Fitting an antibody Fv to a charged surface on an HxlR-type protein

How does a binder cover a surface crowded with charges of both signs? A charged group gives up water when it is buried, and it generally needs a well-placed polar partner in return. This is the problem posed by our target, an HTH hxlR-type domain-containing protein from the Terrabacteria group. At the site, a helix presents glutamates and arginines beside a nonpolar patch, with strands and loops alongside.

The target sequence is: MSDPICPGSIERLLEILEGKWTLLLLRHLFNGVKRFGELRRALHPISPKTLTDRLRLLEEREIVTRTVYSEVPLHVEYQLTERGRRLEPIFIAMGVWVQSDASDPKNEPVSKSLSS

The starting Fv is: VH: EVQLQESGPSLVKPSQTLSLTCSVTGDSIHSQDRSWIRKFPGNKLEYMGYIYNNRKAKYHPSLKSRISITRDTSKNQHYLQLSSVTTEDTATYYCANYRLEYWGEGTLVTVSA VL: DIVLTQSPATLSVTPGDSVSLSCRASQSVTVFLHWYQQKSHESPRLLIKYAYAKNSGIPSRFSGSGSGTDFTLSINSVETEDFGMYFCQQSEESPYTFGGGTKLEIK

The two are predicted to dock like this:
Amino acid sequence: MSDPICPGSIERLLEILEGKWTLLLLRHLFNGVKRFGELRRALHPISPKTLTDRLRLLEEREIVTRTVYSEVPLHVEYQLTERGRRLEPIFIAMGVWVQSDASDPKNEPVSKSLSS
Amino acid sequence: EVQLQESGPSLVKPSQTLSLTCSVTGDSIHSQDRSWIRKFPGNKLEYMGYIYNNRKAKYHPSLKSRISITRDTSKNQHYLQLSSVTTEDTATYYCANYRLEYWGEGTLVTVSA
Amino acid sequence: DIVLTQSPATLSVTPGDSVSLSCRASQSVTVFLHWYQQKSHESPRLLIKYAYAKNSGIPSRFSGSGSGTDFTLSINSVETEDFGMYFCQQSEESPYTFGGGTKLEIK
Repeated sequence: MSDPICPGSIERLLEILEGKWTLLLLRHLFNGVKRFGELRRALHPISPKTLTDRLRLLEEREIVTRTVYSEVPLHVEYQLTERGRRLEPIFIAMGVWVQSDASDPKNEPVSKSLSS
Repeated sequence: EVQLQESGPSLVKPSQTLSLTCSVTGDSIHSQDRSWIRKFPGNKLEYMGYIYNNRKAKYHPSLKSRISITRDTSKNQHYLQLSSVTTEDTATYYCANYRLEYWGEGTLVTVSA
Repeated sequence: DIVLTQSPATLSVTPGDSVSLSCRASQSVTVFLHWYQQKSHESPRLLIKYAYAKNSGIPSRFSGSGSGTDFTLSINSVETEDFGMYFCQQSEESPYTFGGGTKLEIK
């Protein structure tokens, strides 16, 4: 298989993952089905408009599916599609990197070291 | 915590339909997906099929003509039906979430005359 | 269907030994390969997801490696609680499939 960091690979992925809020939103959706309010609370202080816009983009890209249940009050759920689920190894790798970086004494935040 | 539990008959006669229920407790948000897996005598595991995202269930091709995976969202339950069973369908049946992180305890179903 | 071939079929070891279990896929599954443990009379337990990521609560003595077609589960210093069956499973394409298993037993 070709080099996974070939020309255009990252750019194509950025069409889906661009922006801090998009990455954070997807991270929470790996934990299961979520309602809008749950996502908004988890991503505080995200505005409702920003959250709506990000969810719509992910739905357009077939990464997230939105399910509306006909009940009173209206019940709407968001969850990853199978296509969206396949992004999970990327997020796990980011977490592994952060974990390794944070445990290296040379990389501890300076402000916390000075305050102690 | 998530707990999954299979229930149904432990003995089924050949040619009948095997029917199992998977119930979830402790996390109703995970009621939207289920995988069904069975373990044959001899420690062979088969991924039978799944339902994900309120979408149509997907099945192992060898089972497609006999299997049905359905759900009842009001009861947080999923159902497995396997029609026209033979003794070769004797196995321990498990339900699990789509990612196979949480498994039920399993239920042994024996198919014999 | 993607066939997963596990070897050896049985490993007989003494507690404290380090072991490696192999899983070979009939075609590339990239990193969509997962490892499970099943002890007698228990349900399968997810150990490793995506070839190398330990599931929550899994002891540090377990590790996974590989990509594409060749994967390894390593157990450093086997403990008595580790004896049982080990299965690999692929989620690259439907139908998802399991390997035939490796039995880890006490020598």

All structures and outcomes here are computed, so even a plausible effect on binding remains an unmeasured prediction. Numbering runs sequentially along each chain. Residues marked heavy or light belong to the antibody, and all others to the target.

In the starting model, heavy Y50 and heavy K58 meet E82, while heavy Y98 lies against R85. Light F32 and light E92 engage R86, and light Y50 spans E88, P89 and I92. Each mutant is compared with the parent sequence, meaning the best design up to that point.

1. Heavy R99Q, in CDR-H3, ranks better. The arginine forms a salt bridge with E88 and a hydrogen bond to the backbone of F30. Glutamine gives these up, but hydrogen-bonds to R85 and E88 and packs against R85. Heavy Y52 also settles against R85, and heavy Y98 gains packing and a hydrogen bond at E82. A neutral amide can both donate and accept, so it plausibly suits this pair of opposite charges better than a cation does. The mutant becomes the parent sequence.

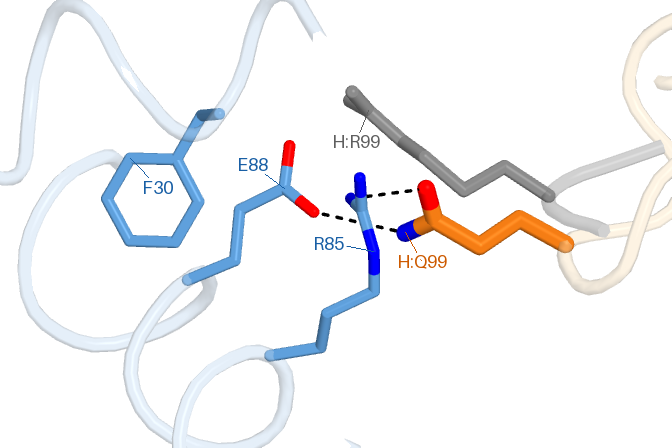
Heavy R99Q near target F30, R85 and E88, with the old side chain in gray, the new one in orange and target residues in blue. Throughout, dashed lines are the polar contacts of just the one model drawn; only those that persist from model to model count as bonds in the text.

2. Heavy N53M in CDR-H2, together with heavy Y98L in CDR-H3, is disfavored by the calculation. The asparagine touches T65 and hydrogen-bonds to Q79, whereas methionine lies against V33 in a shifted pose. Leucine keeps none of the tyrosine's hold on E82 and R85. Heavy Y52 gains a hydrogen bond to E82 but loses its bond to the L80 backbone and some packing. Each replacement removes a polar group that has a partner, so either could be responsible. The parent sequence stays.

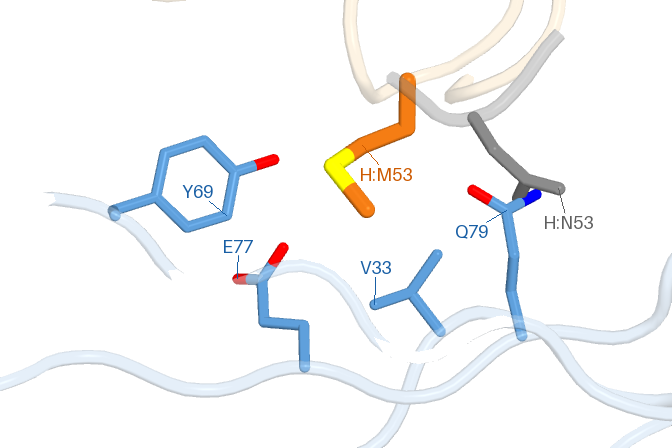
Heavy N53M near target V33, Y69, E77 and Q79, with the old binder laid onto the new pose.

3. Light Y50G, in CDR-L2, is predicted to bind far more weakly. The tyrosine hydrogen-bonds to E88 and packs across E88, P89 and I92. With glycine, the calculation cannot place the antibody reliably, so there are no new contacts to interpret. The likely cost is the loss of a side chain that serves both the charged and the nonpolar parts of the helix. Tyrosine is retained.

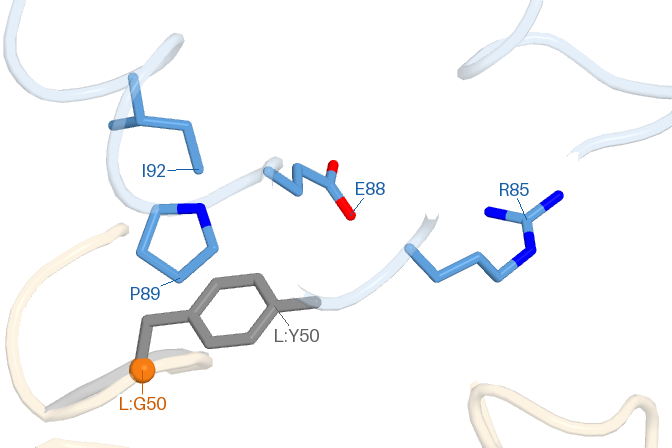
Light Y50G near target R85, E88, P89 and I92, with the mutant laid onto the earlier design's pose.

4. Heavy I29P, in CDR-H1, ranks worse and is dropped. Neither side chain makes lasting contact with the target. Elsewhere, however, heavy Y52 leaves R85 and heavy Y98 lets go of E82. Proline restricts the backbone and lacks an amide hydrogen, so it may disturb the neighboring loops indirectly.

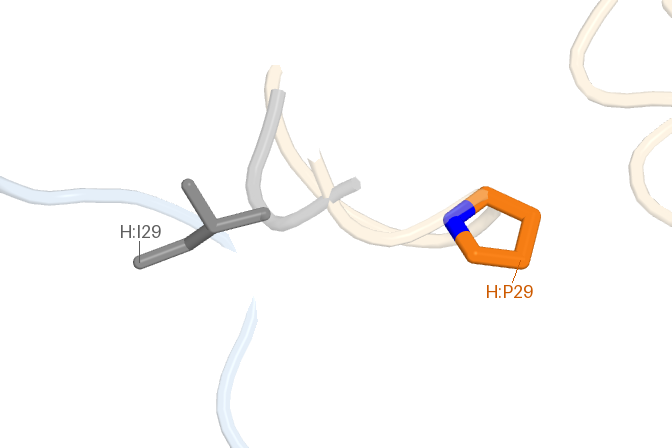
Heavy I29P, with the old binder laid onto the new pose and no target residue close enough to draw.

5. With heavy Y52I, in CDR-H2, the ranking is essentially unchanged. The tyrosine hydrogen-bonds to the L80 backbone and packs on L80, T81, E82 and R85, while isoleucine reaches only E82. Heavy Q99 also loses its packing on R85. In exchange, heavy D33 forms a salt bridge with R85 and heavy N53 packs against Q79, which may offset the losses. A side chain with broad contacts is not necessarily indispensable. The parent sequence keeps its tyrosine.

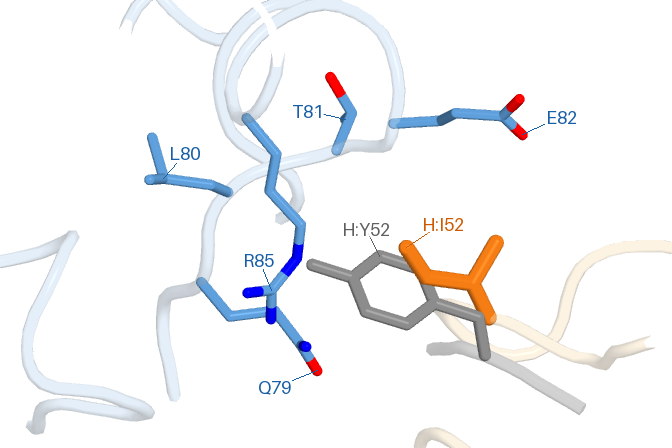
Heavy Y52I near target Q79, L80, T81, E82 and R85.

6. The calculation favors heavy I29R in CDR-H1 combined with light N55L in CDR-L2. The contacts do little to explain why. Light position 55 has no persistent target contact before or after. At heavy position 29, an isoleucine without a target partner becomes an arginine near K34, a like charge that should if anything repel it. Heavy Y52 does gain packing on Q79. We cannot divide the credit, and both replacements enter the parent sequence.

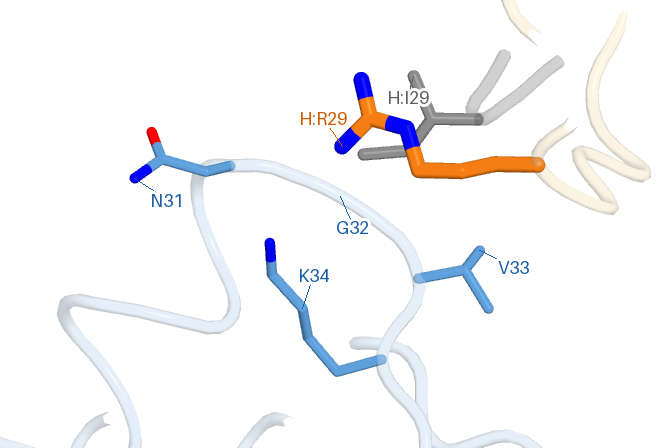
Heavy I29R near target N31, G32, V33 and K34.

7. Heavy N53H, in CDR-H2, ranks far worse. In the current parent sequence, the asparagine packs on T65 and hydrogen-bonds to Q79 and the L80 backbone. Histidine instead touches V33 and hydrogen-bonds to E77, and the adjacent heavy Y52 loses its grip on Q79 and L80. The small amide appears to fit against this strand in a way the larger ring cannot, although both are polar. Asparagine stays.

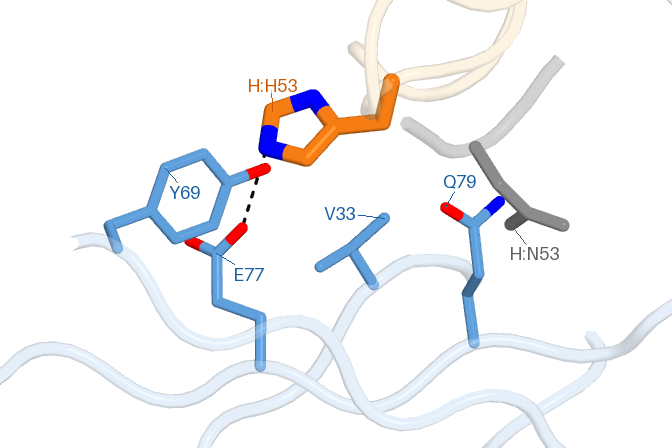
Heavy N53H near target V33, Y69, E77 and Q79, with the old binder laid onto the new pose.

8. For heavy Y98N, in CDR-H3, the prediction is weaker binding. Tyrosine hydrogen-bonds to E82 and packs against E82 and R85, while asparagine makes no sustained contact. The loss spreads to heavy N53, whose hydrogen bonds to Q79 and the L80 backbone disappear. Leucine also loses touch with the target in mutant 2, which suggests that the position needs the reach of tyrosine. The replacement is not kept.

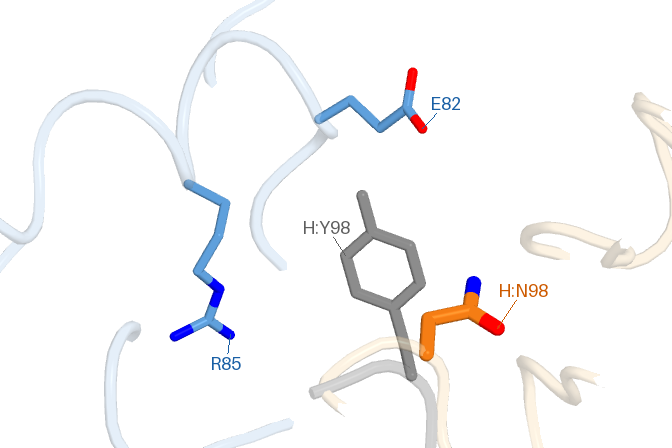
Heavy Y98N near target E82 and R85.

9. Pairing heavy Y52I with heavy N53H, both in CDR-H2, gives a mutant that ranks worse. Isoleucine retains only the packing on E82, giving up the tyrosine's hydrogen bonds to the L80 backbone and R85. Histidine touches T65 but lacks the asparagine's hydrogen bonds. Heavy Y98 and light Y96 also stop bonding to E82. Given mutants 5 and 7, histidine is the likelier cause, and a smaller neighbor does not fully make up for it. Neither replacement is carried forward.

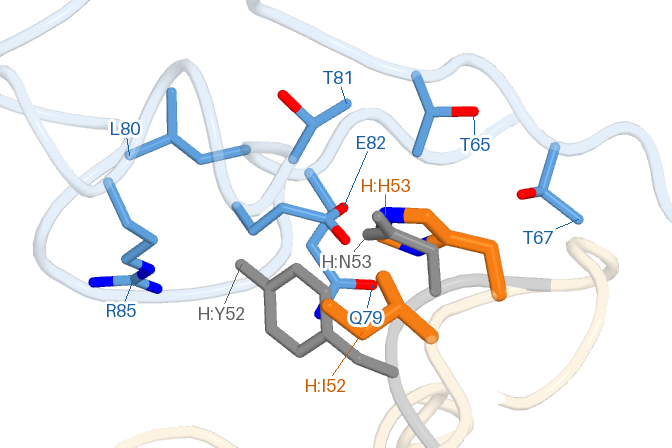
Heavy Y52I and heavy N53H near target T65, T67, Q79, L80, T81, E82 and R85.

10. Light Y50W, in CDR-L2, is disfavored by the calculation. Tryptophan still packs on E88, P89 and I92, but the hydrogen bond to E88 is gone. So are the salt bridge from light K49 to E88 and the packing of light A53 on I92. Read alongside the larger penalty for glycine, this suggests that an aromatic ring does part of the job, and that tyrosine's hydroxyl and slimmer shape do the rest. The parent sequence is unchanged.

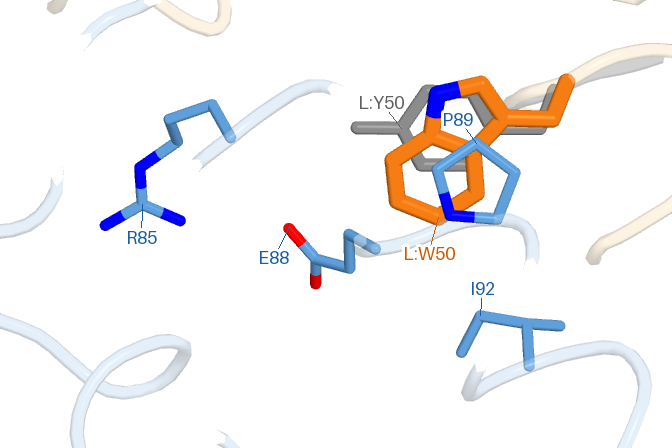
Light Y50W near target R85, E88, P89 and I92.

11. Heavy Q32R in CDR-H1, with light E92N in CDR-L3, leaves predicted binding about the same. Arginine preserves the glutamine's hydrogen bond and packing with Y69, and adds a salt bridge to E77. Asparagine keeps the backbone hydrogen bond to R86 but trades the glutamate's salt bridge for a hydrogen bond. Heavy R29 no longer sits close to K34, while heavy Y98 and light Y96 lose their bonds to E82. Gains and losses may cancel, or each may be small. The pair is not adopted.

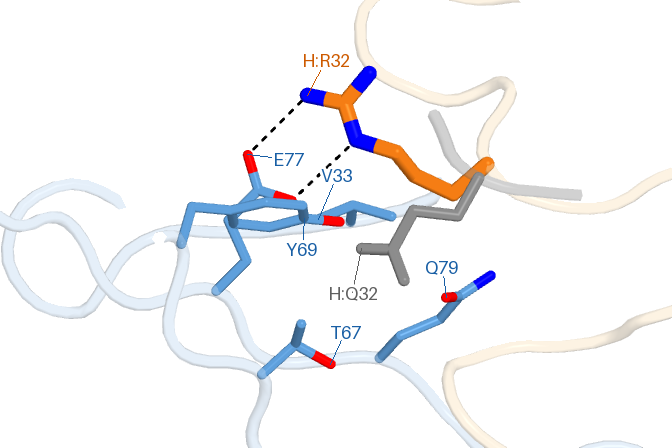
Heavy Q32R near target V33, T67, Y69, E77 and Q79.

12. Light F32L, in CDR-L1, is predicted to bind much more weakly. Leucine packs on R86 and P89 just as phenylalanine does, and heavy N54 even gains a hydrogen bond to T67, so the pattern of contacts does not explain the drop. One possibility is that a flat aromatic face stacks against arginine and proline better than a branched aliphatic group can. Phenylalanine remains.

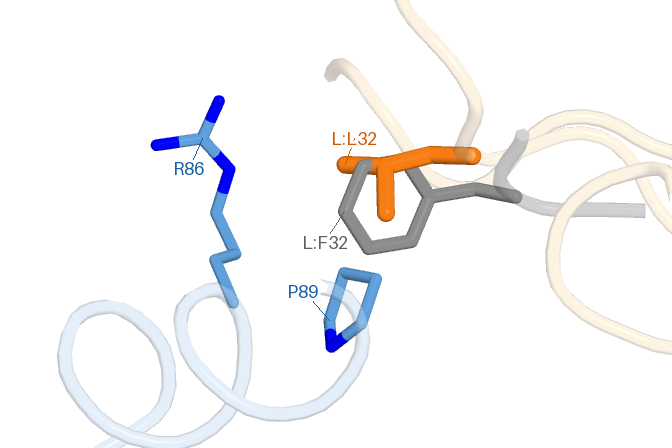
Light F32L near target R86 and P89.

13. The combination of heavy N53H in CDR-H2 and light E92N in CDR-L3 ranks worse. Histidine again leaves T65, Q79 and L80, this time touching V33 and hydrogen-bonding to Y69 and E77. Heavy Y52 again comes away from Q79 and L80. Light N92 hydrogen-bonds to R86 in place of the salt bridge, and heavy D33 gains a salt bridge to R85. The resemblance to mutant 7 points to histidine as the main liability, though the penalty is smaller here. Both replacements are set aside.

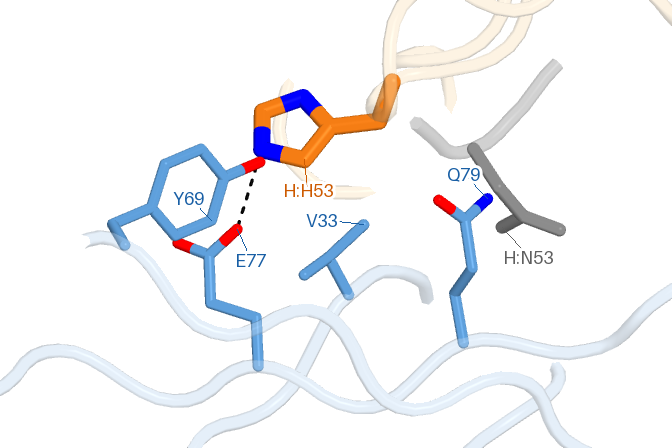
Heavy N53H near target V33, Y69, E77 and Q79, with the old binder laid onto the new pose.

14. Heavy H30R and heavy Q32R, both in CDR-H1, together rank about level with the parent sequence. Heavy H30 packs on E77, whereas its arginine replacement only grazes V33. Heavy R32 again holds Y69 and forms a salt bridge with E77, and light Y96 loses its hydrogen bond to E82. As in mutant 11, the added ion pair comes with no net gain, perhaps because it barely repays the cost of displacing water. The parent sequence stands.

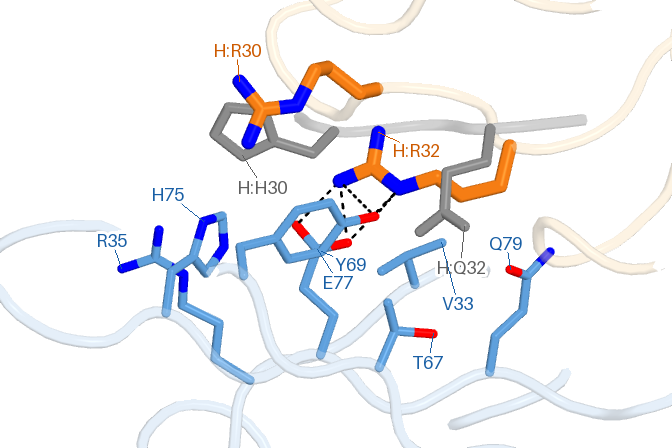
Heavy H30R and heavy Q32R near target V33, R35, T67, Y69, H75, E77 and Q79.

15. Heavy R29I in CDR-H1, with heavy Q99R in CDR-H3, is strongly disfavored by the calculation. These replacements restore the starting heavy chain, leaving only light N55L. Isoleucine removes the like charge near K34. Arginine recovers its links to E88 and the F30 backbone, but loses the glutamine's contact with R85. Heavy N53 releases T65 and the L80 backbone, and heavy Y98 no longer bonds to E82. The result agrees with mutant 1 and suggests that light N55L alone cannot sustain the gain, though it does not isolate heavy position 29. The reversions are discarded.

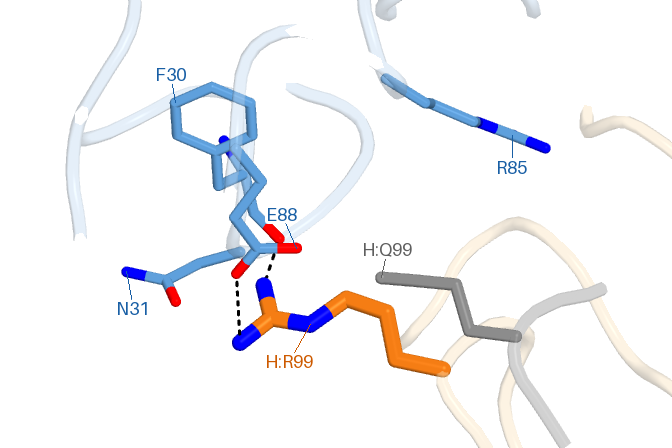
Heavy Q99R near target F30, N31, R85 and E88.

The best design overall is mutant 6, which carries heavy I29R, heavy R99Q and light N55L. It ranks far better than the start, and its modelled interface is of moderate confidence.

Its sequence is: VH: EVQLQESGPSLVKPSQTLSLTCSVTGDSRHSQDRSWIRKFPGNKLEYMGYIYNNRKAKYHPSLKSRISITRDTSKNQHYLQLSSVTTEDTATYYCANYQLEYWGEGTLVTVSA VL: DIVLTQSPATLSVTPGDSVSLSCRASQSVTVFLHWYQQKSHESPRLLIKYAYAKLSGIPSRFSGSGSGTDFTLSINSVETEDFGMYFCQQSEESPYTFGGGTKLEIK

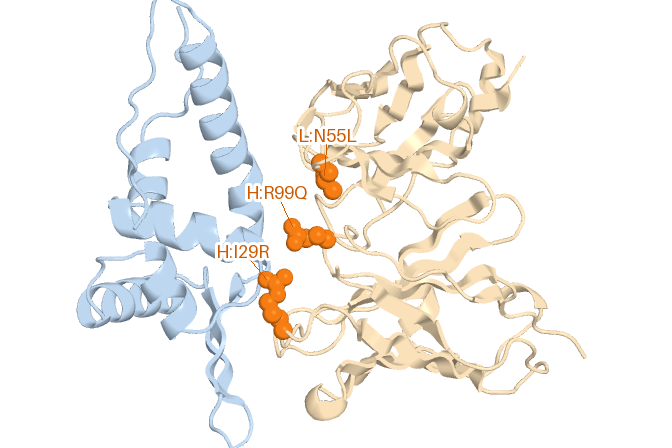
The whole final complex, with the target in pale blue, the binder in pale orange and the side chains that differ from the start as orange spheres.

What does this target want from a binder? Along the helix, the predictions favor tyrosine at light 50 to bond with E88 and cover P89 and I92, phenylalanine at light 32 against R86 and P89, and tyrosine at heavy 98 to reach E82 and R85. Between R85 and E88, they favor a neutral glutamine at heavy 99. At the strand bearing Q79 and L80, they favor a compact asparagine at heavy 53. Heavy Y50 and heavy K58 also hold E82 in the model, but are untested, and heavy R29 and light L55 are supported only as a pair.

There appears to be more freedom at heavy 30, 32 and 52 and at light 92, though most of that evidence comes from paired replacements. The predictions argue against shrinking the aromatic side chains at light 32, light 50 and heavy 98, and against tryptophan at light 50, histidine at heavy 53, proline at heavy 29 and arginine at heavy 99. On this charged surface, they favor well-fitted rings and neutral hydrogen-bonding groups over simply adding salt bridges.